User: The target is the PhnB protein from Bacteroidales: MKLTSYLIFNGQAEEAANFYADVLGGKIENLYRYDSMPAESGMPEIPDDFKQKVMHCCIIFPGGSMSAADTLPSDSRNFGNGGHMLTLACDSIAQTEEIYAKLCVGAQKIQCELSEAFFAKRYGEVLDRFGILWALMYEEA

The starting nanobody, numbered sequentially, is: QVQLQESGGGLVQAGGSLRLSCAVSGIDVEHNPLYWYRQAPGKQRELVAIIIHFSLGLYADSAKGRFTISRDNTKNTVYLQMDNLKPEDTAVYYCNAFKKKEKYWGQGTQVTVSS

Structure prediction before any mutation:
Amino acid sequence: MKLTSYLIFNGQAEEAANFYADVLGGKIENLYRYDSMPAESGMPEIPDDFKQKVMHCCIIFPGGSMSAADTLPSDSRNFGNGGHMLTLACDSIAQTEEIYAKLCVGAQKIQCELSEAFFAKRYGEVLDRFGILWALMYEEA
Amino acid sequence: QVQLQESGGGLVQAGGSLRLSCAVSGIDVEHNPLYWYRQAPGKQRELVAIIIHFSLGLYADSAKGRFTISRDNTKNTVYLQMDNLKPEDTAVYYCNAFKKKEKYWGQGTQVTVSS
């Protein structure tokens, strides 16, 4: 059994996936856009301005993976940003500082500035420019 | 090598249900779109359902409300749950996958709905 995160956007999935690949030292794989769907009668139509949006992709990085997609405008499901945080247990102080600084570029809110805490050599929290909440920490080995 | 193997077809009375399975190798069903098509006798092959991102299925008008596409990533398998079957649903059902601009097809499974 494996746990993974699936990040849902309303048109920003490619921008976000590129941002996270850069931040996490990873790459994007299995990128499919809505223009890869068959144009068949009797199937829902994809709006022209949405055909280049991300139907699915995977972000692969050291220590894990995430998936991302843009939900269709007709999708009535609620993907609200409620009650969870993605946590990175980093490998060094330098790595923690570098990743945190990158996540903070254009951030919606700095929840907790990166600093030493009683439980970790570094701890910080940031609500990034896409509205994803991160916690970063480094614990001495 | 990409291989797709359909199963679960058979003879069923109208109003009944069947669950089709498509076992997939060579393509990861978690990260690639998968499709169900069908071909009735004397007709062209038609798209029935698509599964995109984890839980979103898209359906042809003829299947909407009666059919459900799903997947099991641990078995690398895609399903088509067909409920309230009608004689006009009689067809060979094929699963299909798309990778790097190439289409891959299974050999199909026969569904026959008697009145």
């Amino acid at each position: 059994m494996k746990l993974t995160s699936y990040l849902i956007f309303n048109g920003q999935a490619e921008e976000a996936a590129n941002f996270y690949a850069d931040v996490l030292g990873g790459k994007i794989e299995n990128l499919y856009r809505y223009d890869s769907m068959p144009a068949e009668s009797g199937m829902p139509e994809i709006p022209d301005d949405f055909k280049q949006k991300v139907m699915h992709c995977c972000i692969i990085f050291p220590g894990g993976s995430m998936s991302a997609a843009d939900t269709l405008p007709s999708d009535s499901r609620n993907f609200g940003n409620g009650g969870h945080m993605l946590t990175l247990a980093c490998d060094s102080i330098a790595q923690t500082e570098e990743i945190y600084a990158k996540l903070c570029v254009g951030a919606q809110k700095i929840q907790c500035e990166l600093s030493e805490a009683f439980f970790a050599k570094r701890y910080g929290e940031v609500l990034d420019r896409f509205g994803i909440l991160w916690a970063l920490m480094y614990e001495e080995a | 090598q990409v291989q797709l193997q359909e199963s679960g077809g058979g003879l069923v009375q109208a109003g009944g249900s069947l669950r089709l399975s498509c076992a997939v190798s060579g393509i990861d069903v978690e990260h690639n779109p998968l499709y169900w098509y069908r071909q009735a006798p004397g007709k062209q092959r038609e798209l029935v359902a698509i599964i995109i991102h984890f839980s979103l299925g898209l359906y042809a008008d003829s299947a909407k409300g009666r059919f459900t596409i799903s997947r099991d990533n641990t078995k690398n398998t895609v399903y088509l749950q067909m409920d309230n079957l009608k004689p006009e649903d009689t067809a060979v059902y094929y699963c299909n996958a798309f990778k790097k601009k190439e289409k891959y097809w299974g050999q199909g499974t026969q569904v026959t709905v008697s009145s």

Expert: All structures and binding effects here are computed rather than measured, and may be mistaken.

User: Weaker or stronger: the binder with p.Pro33Val + p.His53Asn?

Expert: Weaker, by prediction. In the starting design, Pro33 in CDR1 rests against target Tyr32 and Met55, and His53 in CDR2 against target Tyr6. The mutant cannot be placed reliably, so its contacts offer no explanation. The starting design remains the parent, the best so far on which edits are made.

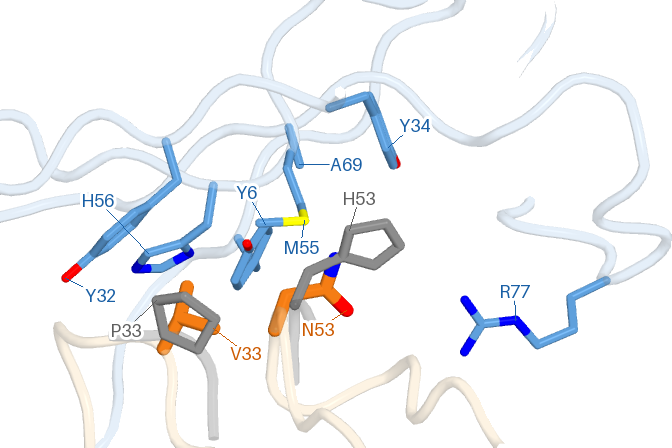
The p.Pro33Val + p.His53Asn edits, with old side chains gray, new ones orange and target residues, including Tyr6, Tyr32 and Met55, blue. Here and below, any dashes link polar atoms that lie close in one sampled model; the description keeps to bonds found in a majority of the models.

User: Will the target be bound less tightly after p.Tyr35Glu + p.Ile50Asp?

Expert: Yes, less tightly, as modelled. The parent's Tyr35 lies against target Pro38, and its Ile50 against target Met37 and Met43. No trustworthy pose emerges for the mutant, but two carboxylates plausibly suit this nonpolar loop poorly.

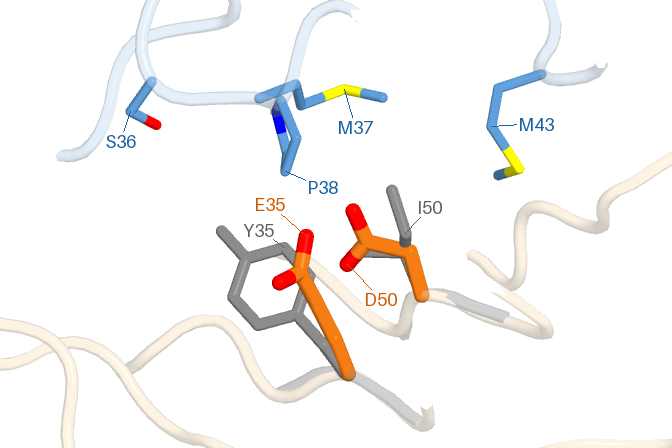
The p.Tyr35Glu + p.Ile50Asp mutant laid onto the parent's pose, beside target Met37, Pro38 and Met43.

User: Does p.Glu30Pro + p.Tyr35Ser hurt binding?

Expert: Yes, it is predicted to hurt. Binder Glu30 only grazes target Thr4 and His56, whereas serine at 35 removes the ring that meets target Pro38. That loss is the likelier cause, though the mutant's placement is uncertain.

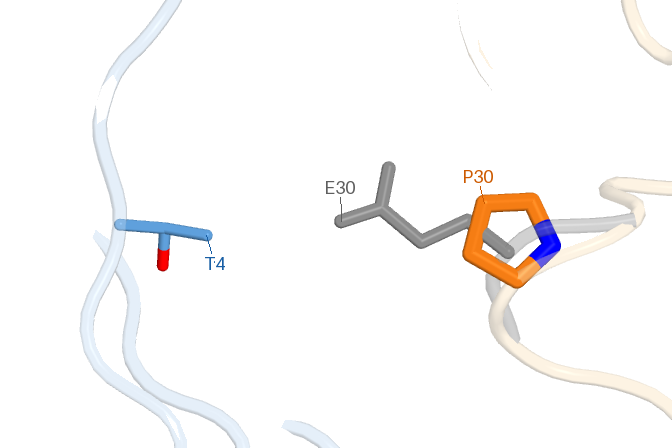
The p.Glu30Pro edit laid onto the parent's pose, near target Thr4.

User: Does binding get worse or better with p.Tyr35Phe + p.Leu56Pro?

Expert: Most likely neither, the predictions say, so the parent stays. Binder Phe35 keeps the contact with target Pro38, and binder Pro56 that with target Arg77. The binder's Phe98 also reaches target Ser36. At position 35, the ring seems to matter more than the hydroxyl.

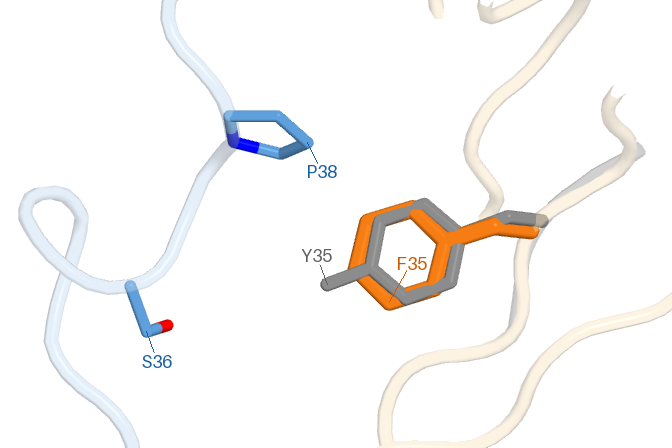
The p.Tyr35Phe edit beside target Ser36 and Pro38.

User: Does p.Ser55Gln + p.Phe98Leu reduce affinity for the target?

Expert: No, predicted affinity increases, and this mutant becomes the parent. In CDR3, Phe98 only brushes target Tyr32, while Leu98 settles against it and forms a backbone hydrogen bond to it. Binder Lys100 gains such a bond too. Binder position 55 hardly meets target Arg77 before or after, so a closer CDR3 fit may explain the gain, though neither edit is tested alone.

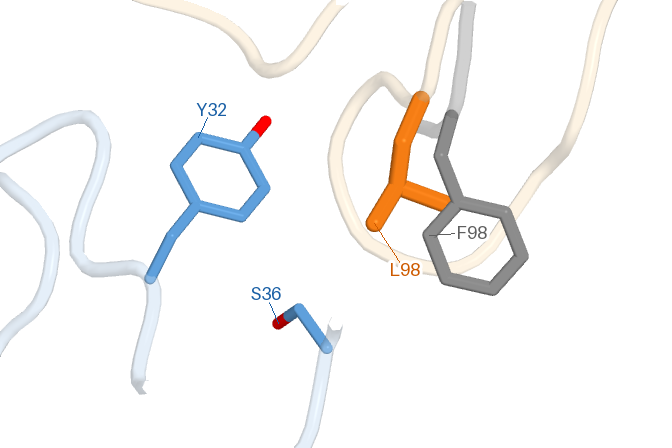
The p.Phe98Leu edit beside target Tyr32 and Ser36.

User: Weaker or stronger: the binder with p.His31Arg + p.His53Asn?

Expert: Much weaker, by prediction. The parent's His31 nestles among target Asn30, His56 and Cys58, hydrogen bonding to His56. Its His53 now bonds to target Tyr34 and touches Ala69. A long, charged arginine may fit the first site badly, but there is no dependable pose to show it.

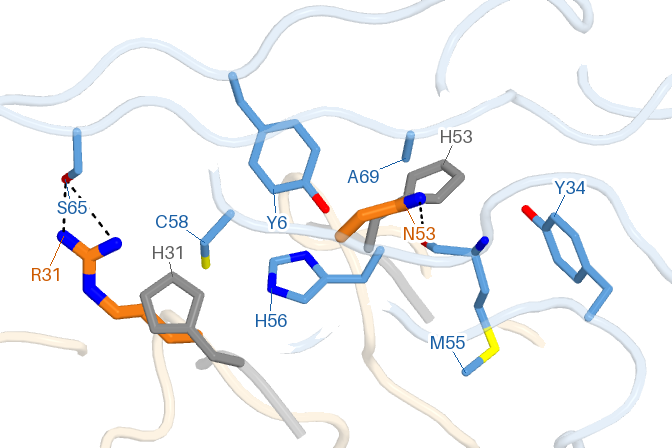
The p.His31Arg + p.His53Asn edits among target Tyr34, His56, Cys58 and Ala69.

User: Will the target be bound less tightly after p.Asn32Gly + p.Leu58Arg?

Expert: Yes, less tightly, as computed. Glycine gives up binder Asn32's hydrogen bonds to target Asn30 and Tyr32, and binder Lys100 also loses its bond to that tyrosine. Arginine at 58 keeps target Pro44 but trades Met37 and Leu72 for Met43, bringing charge to a greasy patch. New bonds between binder Asp61 and target Ser41 apparently cannot compensate.

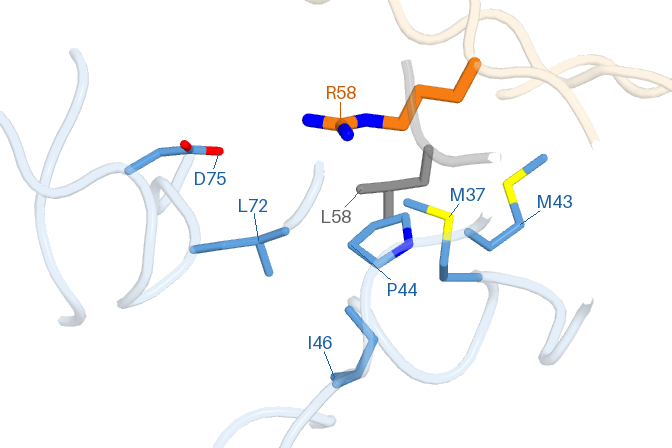
The p.Leu58Arg edit among target Met37, Met43, Pro44 and Leu72.

User: Does p.Glu30Pro + p.Ile50Phe hurt binding?

Expert: No, predicted binding is essentially unchanged, and the parent is kept. Binder position 30 stays peripheral. Binder Phe50 reaches target Pro38 and Met55 as well as Met37, but binder Pro33 and Asp61 lose their contacts with target Met55 and Gly42, respectively. Gains and losses may cancel.

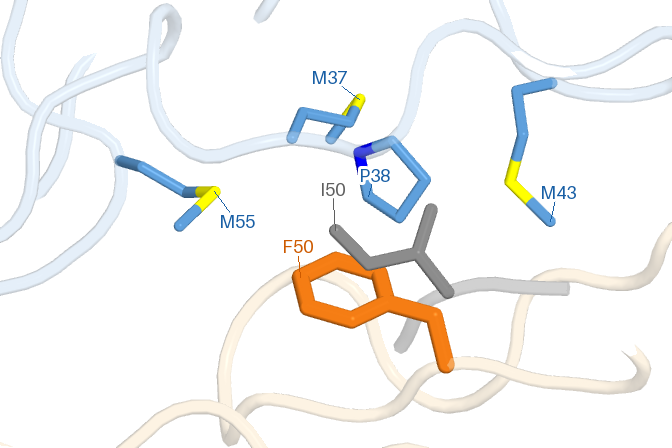
The p.Ile50Phe edit beside target Met37, Pro38 and Met55.

User: Does binding get worse or better with p.Phe54Ile + p.Leu98Ile?

Expert: Most likely worse, on these predictions. Binder Ile54 keeps target Tyr6 and adds Ile8, Ala69 and a backbone bond to Arg77. However, binder Ile98 only skims target Tyr32, and both CDR3 backbone bonds to it vanish. Isoleucine branches nearer the backbone than leucine, which may spoil that fit.

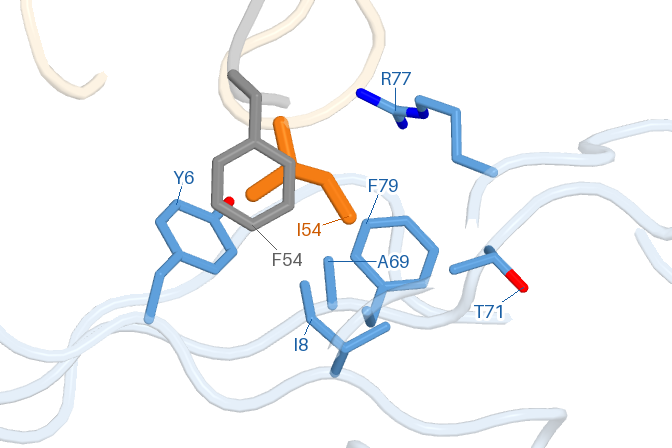
The p.Phe54Ile edit among target Tyr6, Ile8, Ala69 and Arg77.

User: Does p.Tyr35Lys + p.Leu98Val reduce affinity?

Expert: Yes, predicted affinity falls sharply. The parent's Tyr35 covers target Pro38 and bonds to the backbone of Ser36, while its Leu98 holds target Tyr32. The mutant has no convincing pose, but removing the ring and shortening the leucine could undermine both sites.

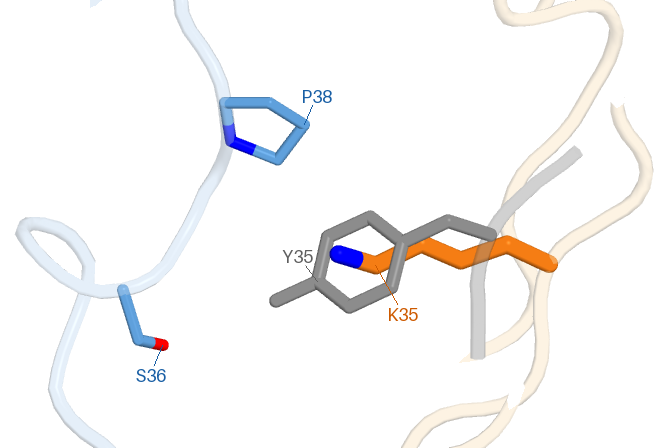
The p.Tyr35Lys edit beside target Ser36 and Pro38.

User: Weaker or stronger: the binder with p.His53Gly + p.Leu58Met?

Expert: Stronger, by prediction, making this the new parent. Glycine sacrifices the histidine's bond to target Tyr34, but its neighbours gain: binder Ile52 meets target His56, and binder Phe54 forms a backbone bond to target Tyr6. Binder Met58 retains target Met37 and Pro44, though not Leu72. Glycine's flexibility may let CDR2 settle better, but the edits are not separated. One possible cost is that binder Glu46 now lies near the like-charged target Glu40.

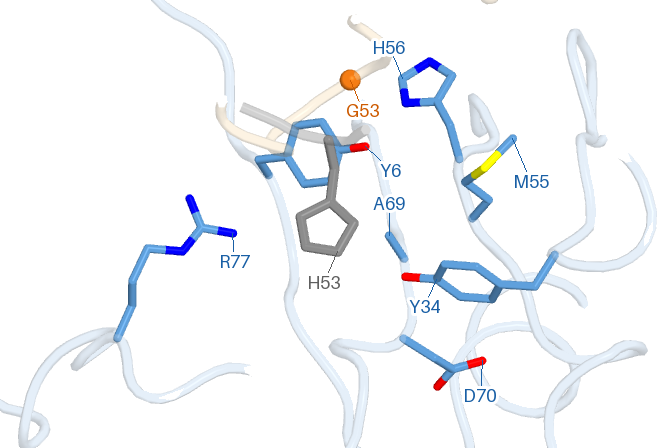
The p.His53Gly edit among target Tyr6, Tyr34 and His56.

User: Will the target be bound less tightly after p.His31Tyr + p.Gln55Asp?

Expert: Yes, far less tightly, as modelled. Binder Tyr31 still touches target Asn30 and Cys58 but lacks the bond to His56. The current parent's Gln55 bonds to target Tyr34, whereas the shorter aspartate finds no lasting partner. Binder Phe54 also loses its bond to target Tyr6. These polar contacts seem to need precise reach.

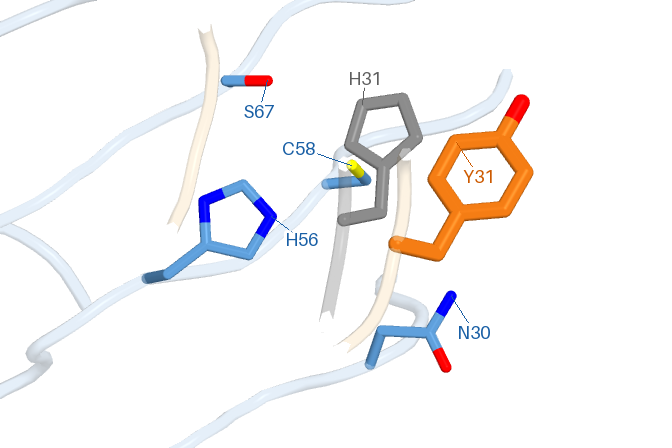
The p.His31Tyr edit beside target Asn30, His56 and Cys58.

User: Does p.Pro33Tyr + p.Ile50Thr hurt binding?

Expert: Yes, it is predicted to hurt badly. Binder Tyr33 keeps target Tyr32 and adds a bond to Ser36, but binder Thr50 loses target Met37, and binder Tyr35 parts from target Pro38. The new hydrogen bond seems a poor exchange for nonpolar contact along this loop.

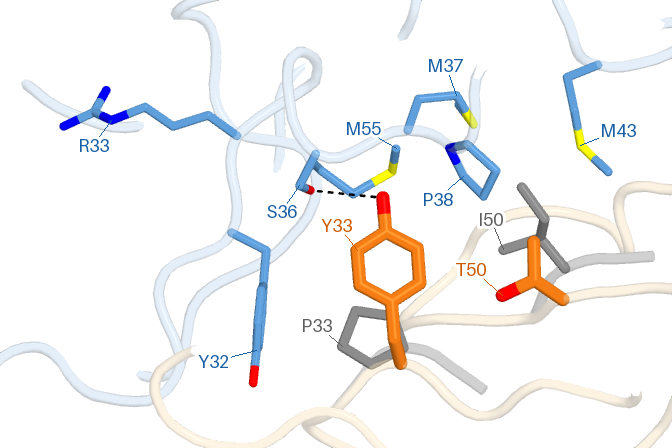
The p.Pro33Tyr + p.Ile50Thr edits among target Tyr32, Ser36, Met37 and Pro38.

User: Does binding get worse or better with p.Tyr35Arg + p.Tyr59Lys?

Expert: Worse is the expectation. Binder Arg35 leaves target Pro38 and merely brushes Ser36, again suggesting that a ring belongs here. Binder position 59 remains marginal, although nearby Lys64 loses its bond to the backbone of target Gly42, so either edit could contribute.

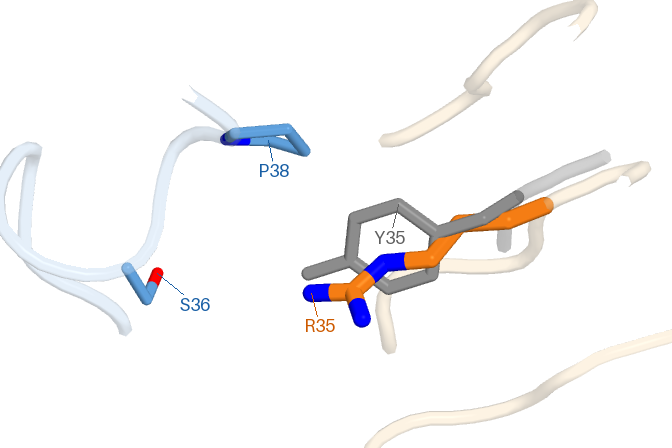
The p.Tyr35Arg edit beside target Ser36 and Pro38.

User: Does p.Asn32Ile + p.Leu56Glu reduce affinity?

Expert: Yes, computed affinity decreases. Binder Ile32 still leans on target Tyr32 but cannot reproduce asparagine's hydrogen bonds to it and to target Asn30. Binder Glu56 lies against target Arg77 as leucine does, with no salt bridge evident. The lost amide is a plausible cause.

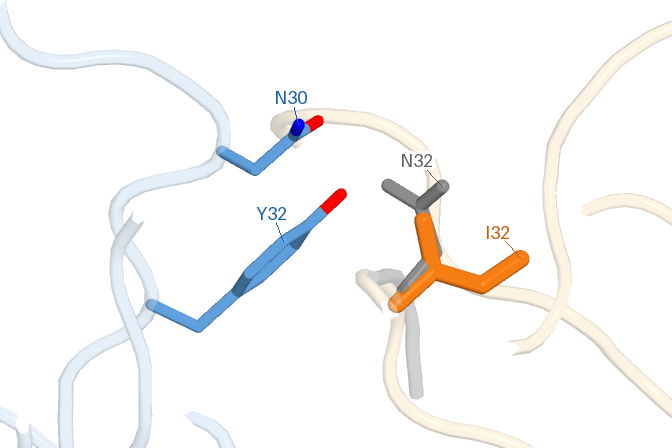
The p.Asn32Ile edit beside target Asn30 and Tyr32.

User: Weaker or stronger: the binder with p.Pro33Val + p.Gln55Trp?

Expert: Much weaker, by prediction. Binder Val33 keeps proline's contact with target Tyr32. Tryptophan at 55 swaps the bond to target Tyr34 for one to Tyr6 and presses on Ala69 and Arg77. Meanwhile, binder Phe54 and Lys100 lose their backbone bonds to target Tyr6 and Tyr32, and binder Leu56 leaves target Arg77. The bulky ring may displace its neighbours, and losing proline may loosen CDR1.

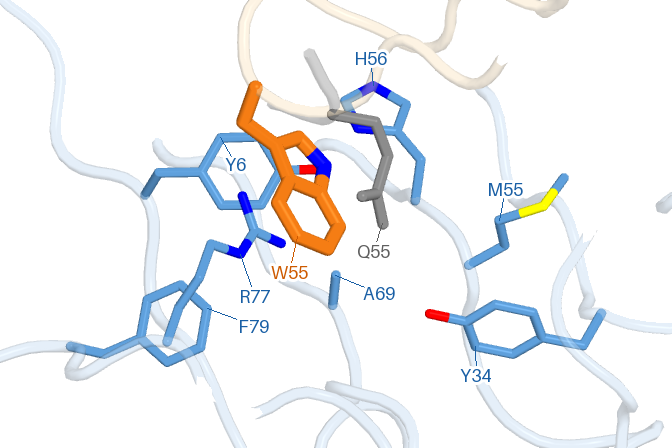
The p.Gln55Trp edit near target Tyr6, Tyr34 and Arg77, with the parent laid onto the mutant's pose.

User: Will the target be bound less tightly after p.Leu56Tyr + p.Tyr59Gly?

Expert: Yes, less tightly, as modelled, so the parent stands. Binder Tyr56 retains little of leucine's contact with target Arg77, and binder position 59 stays at the fringe. Binder Ile50 loses target Pro38, and binder Phe54 its bond to target Tyr6, suggesting a wider shift of CDR2.

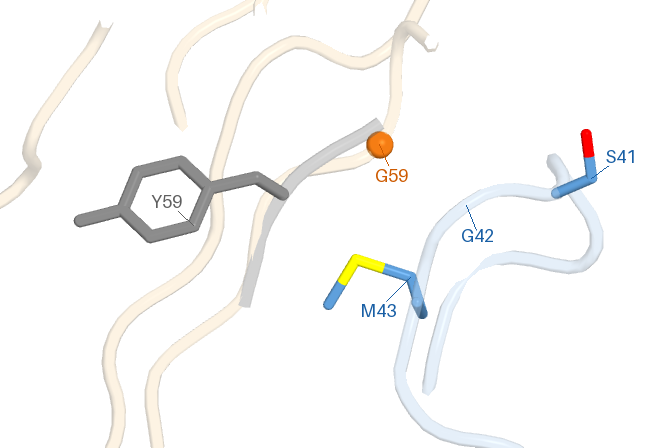
The p.Tyr59Gly edit near target Ser41, Gly42 and Met43, with the parent laid onto the mutant's pose.

User: Which design is best overall?

Expert: The one carrying p.His53Gly + p.Ser55Gln + p.Leu58Met + p.Phe98Leu. It is predicted to bind far better than the start, with moderate confidence in its interface. Its sequence is: QVQLQESGGGLVQAGGSLRLSCAVSGIDVEHNPLYWYRQAPGKQRELVAIIIGFQLGMYADSAKGRFTISRDNTKNTVYLQMDNLKPEDTAVYYCNALKKKEKYWGQGTQVTVSS

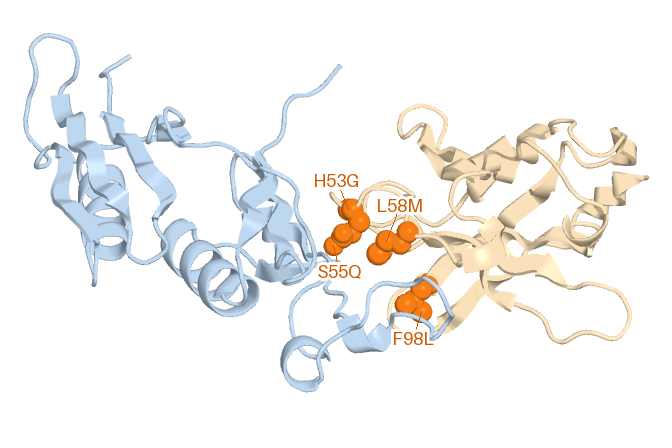
The final complex, with the target pale blue, the binder pale orange and side chains that differ from the start as orange spheres.

User: What does this target want from a binder?

Expert: The predictions favor compact hydrogen-bonding side chains in CDR1: His31 facing target His56, and Asn32 facing target Asn30 and Tyr32. That tyrosine is also held by binder Pro33, Leu98 and the CDR3 backbone.

Along the target's loop from Met37 to Pro44, they favor nonpolar cover: an aromatic ring at binder position 35 and hydrophobic side chains at 47, 50 and 58. In CDR2, they favor Gly53 beside Phe54, which lies among target Tyr6, Ile8 and Phe79, with binder Gln55 reaching target Tyr34 and binder Leu56 meeting target Arg77.

Because the edits come in pairs, what to avoid is an inference: charged or small polar residues at binder positions 35 and 50, bulkier ones at 31 and 55, loss of the amide at 32 or the proline at 33, and isoleucine or valine at 98. Extra local contacts are not favored when they cost neighbouring residues their hold.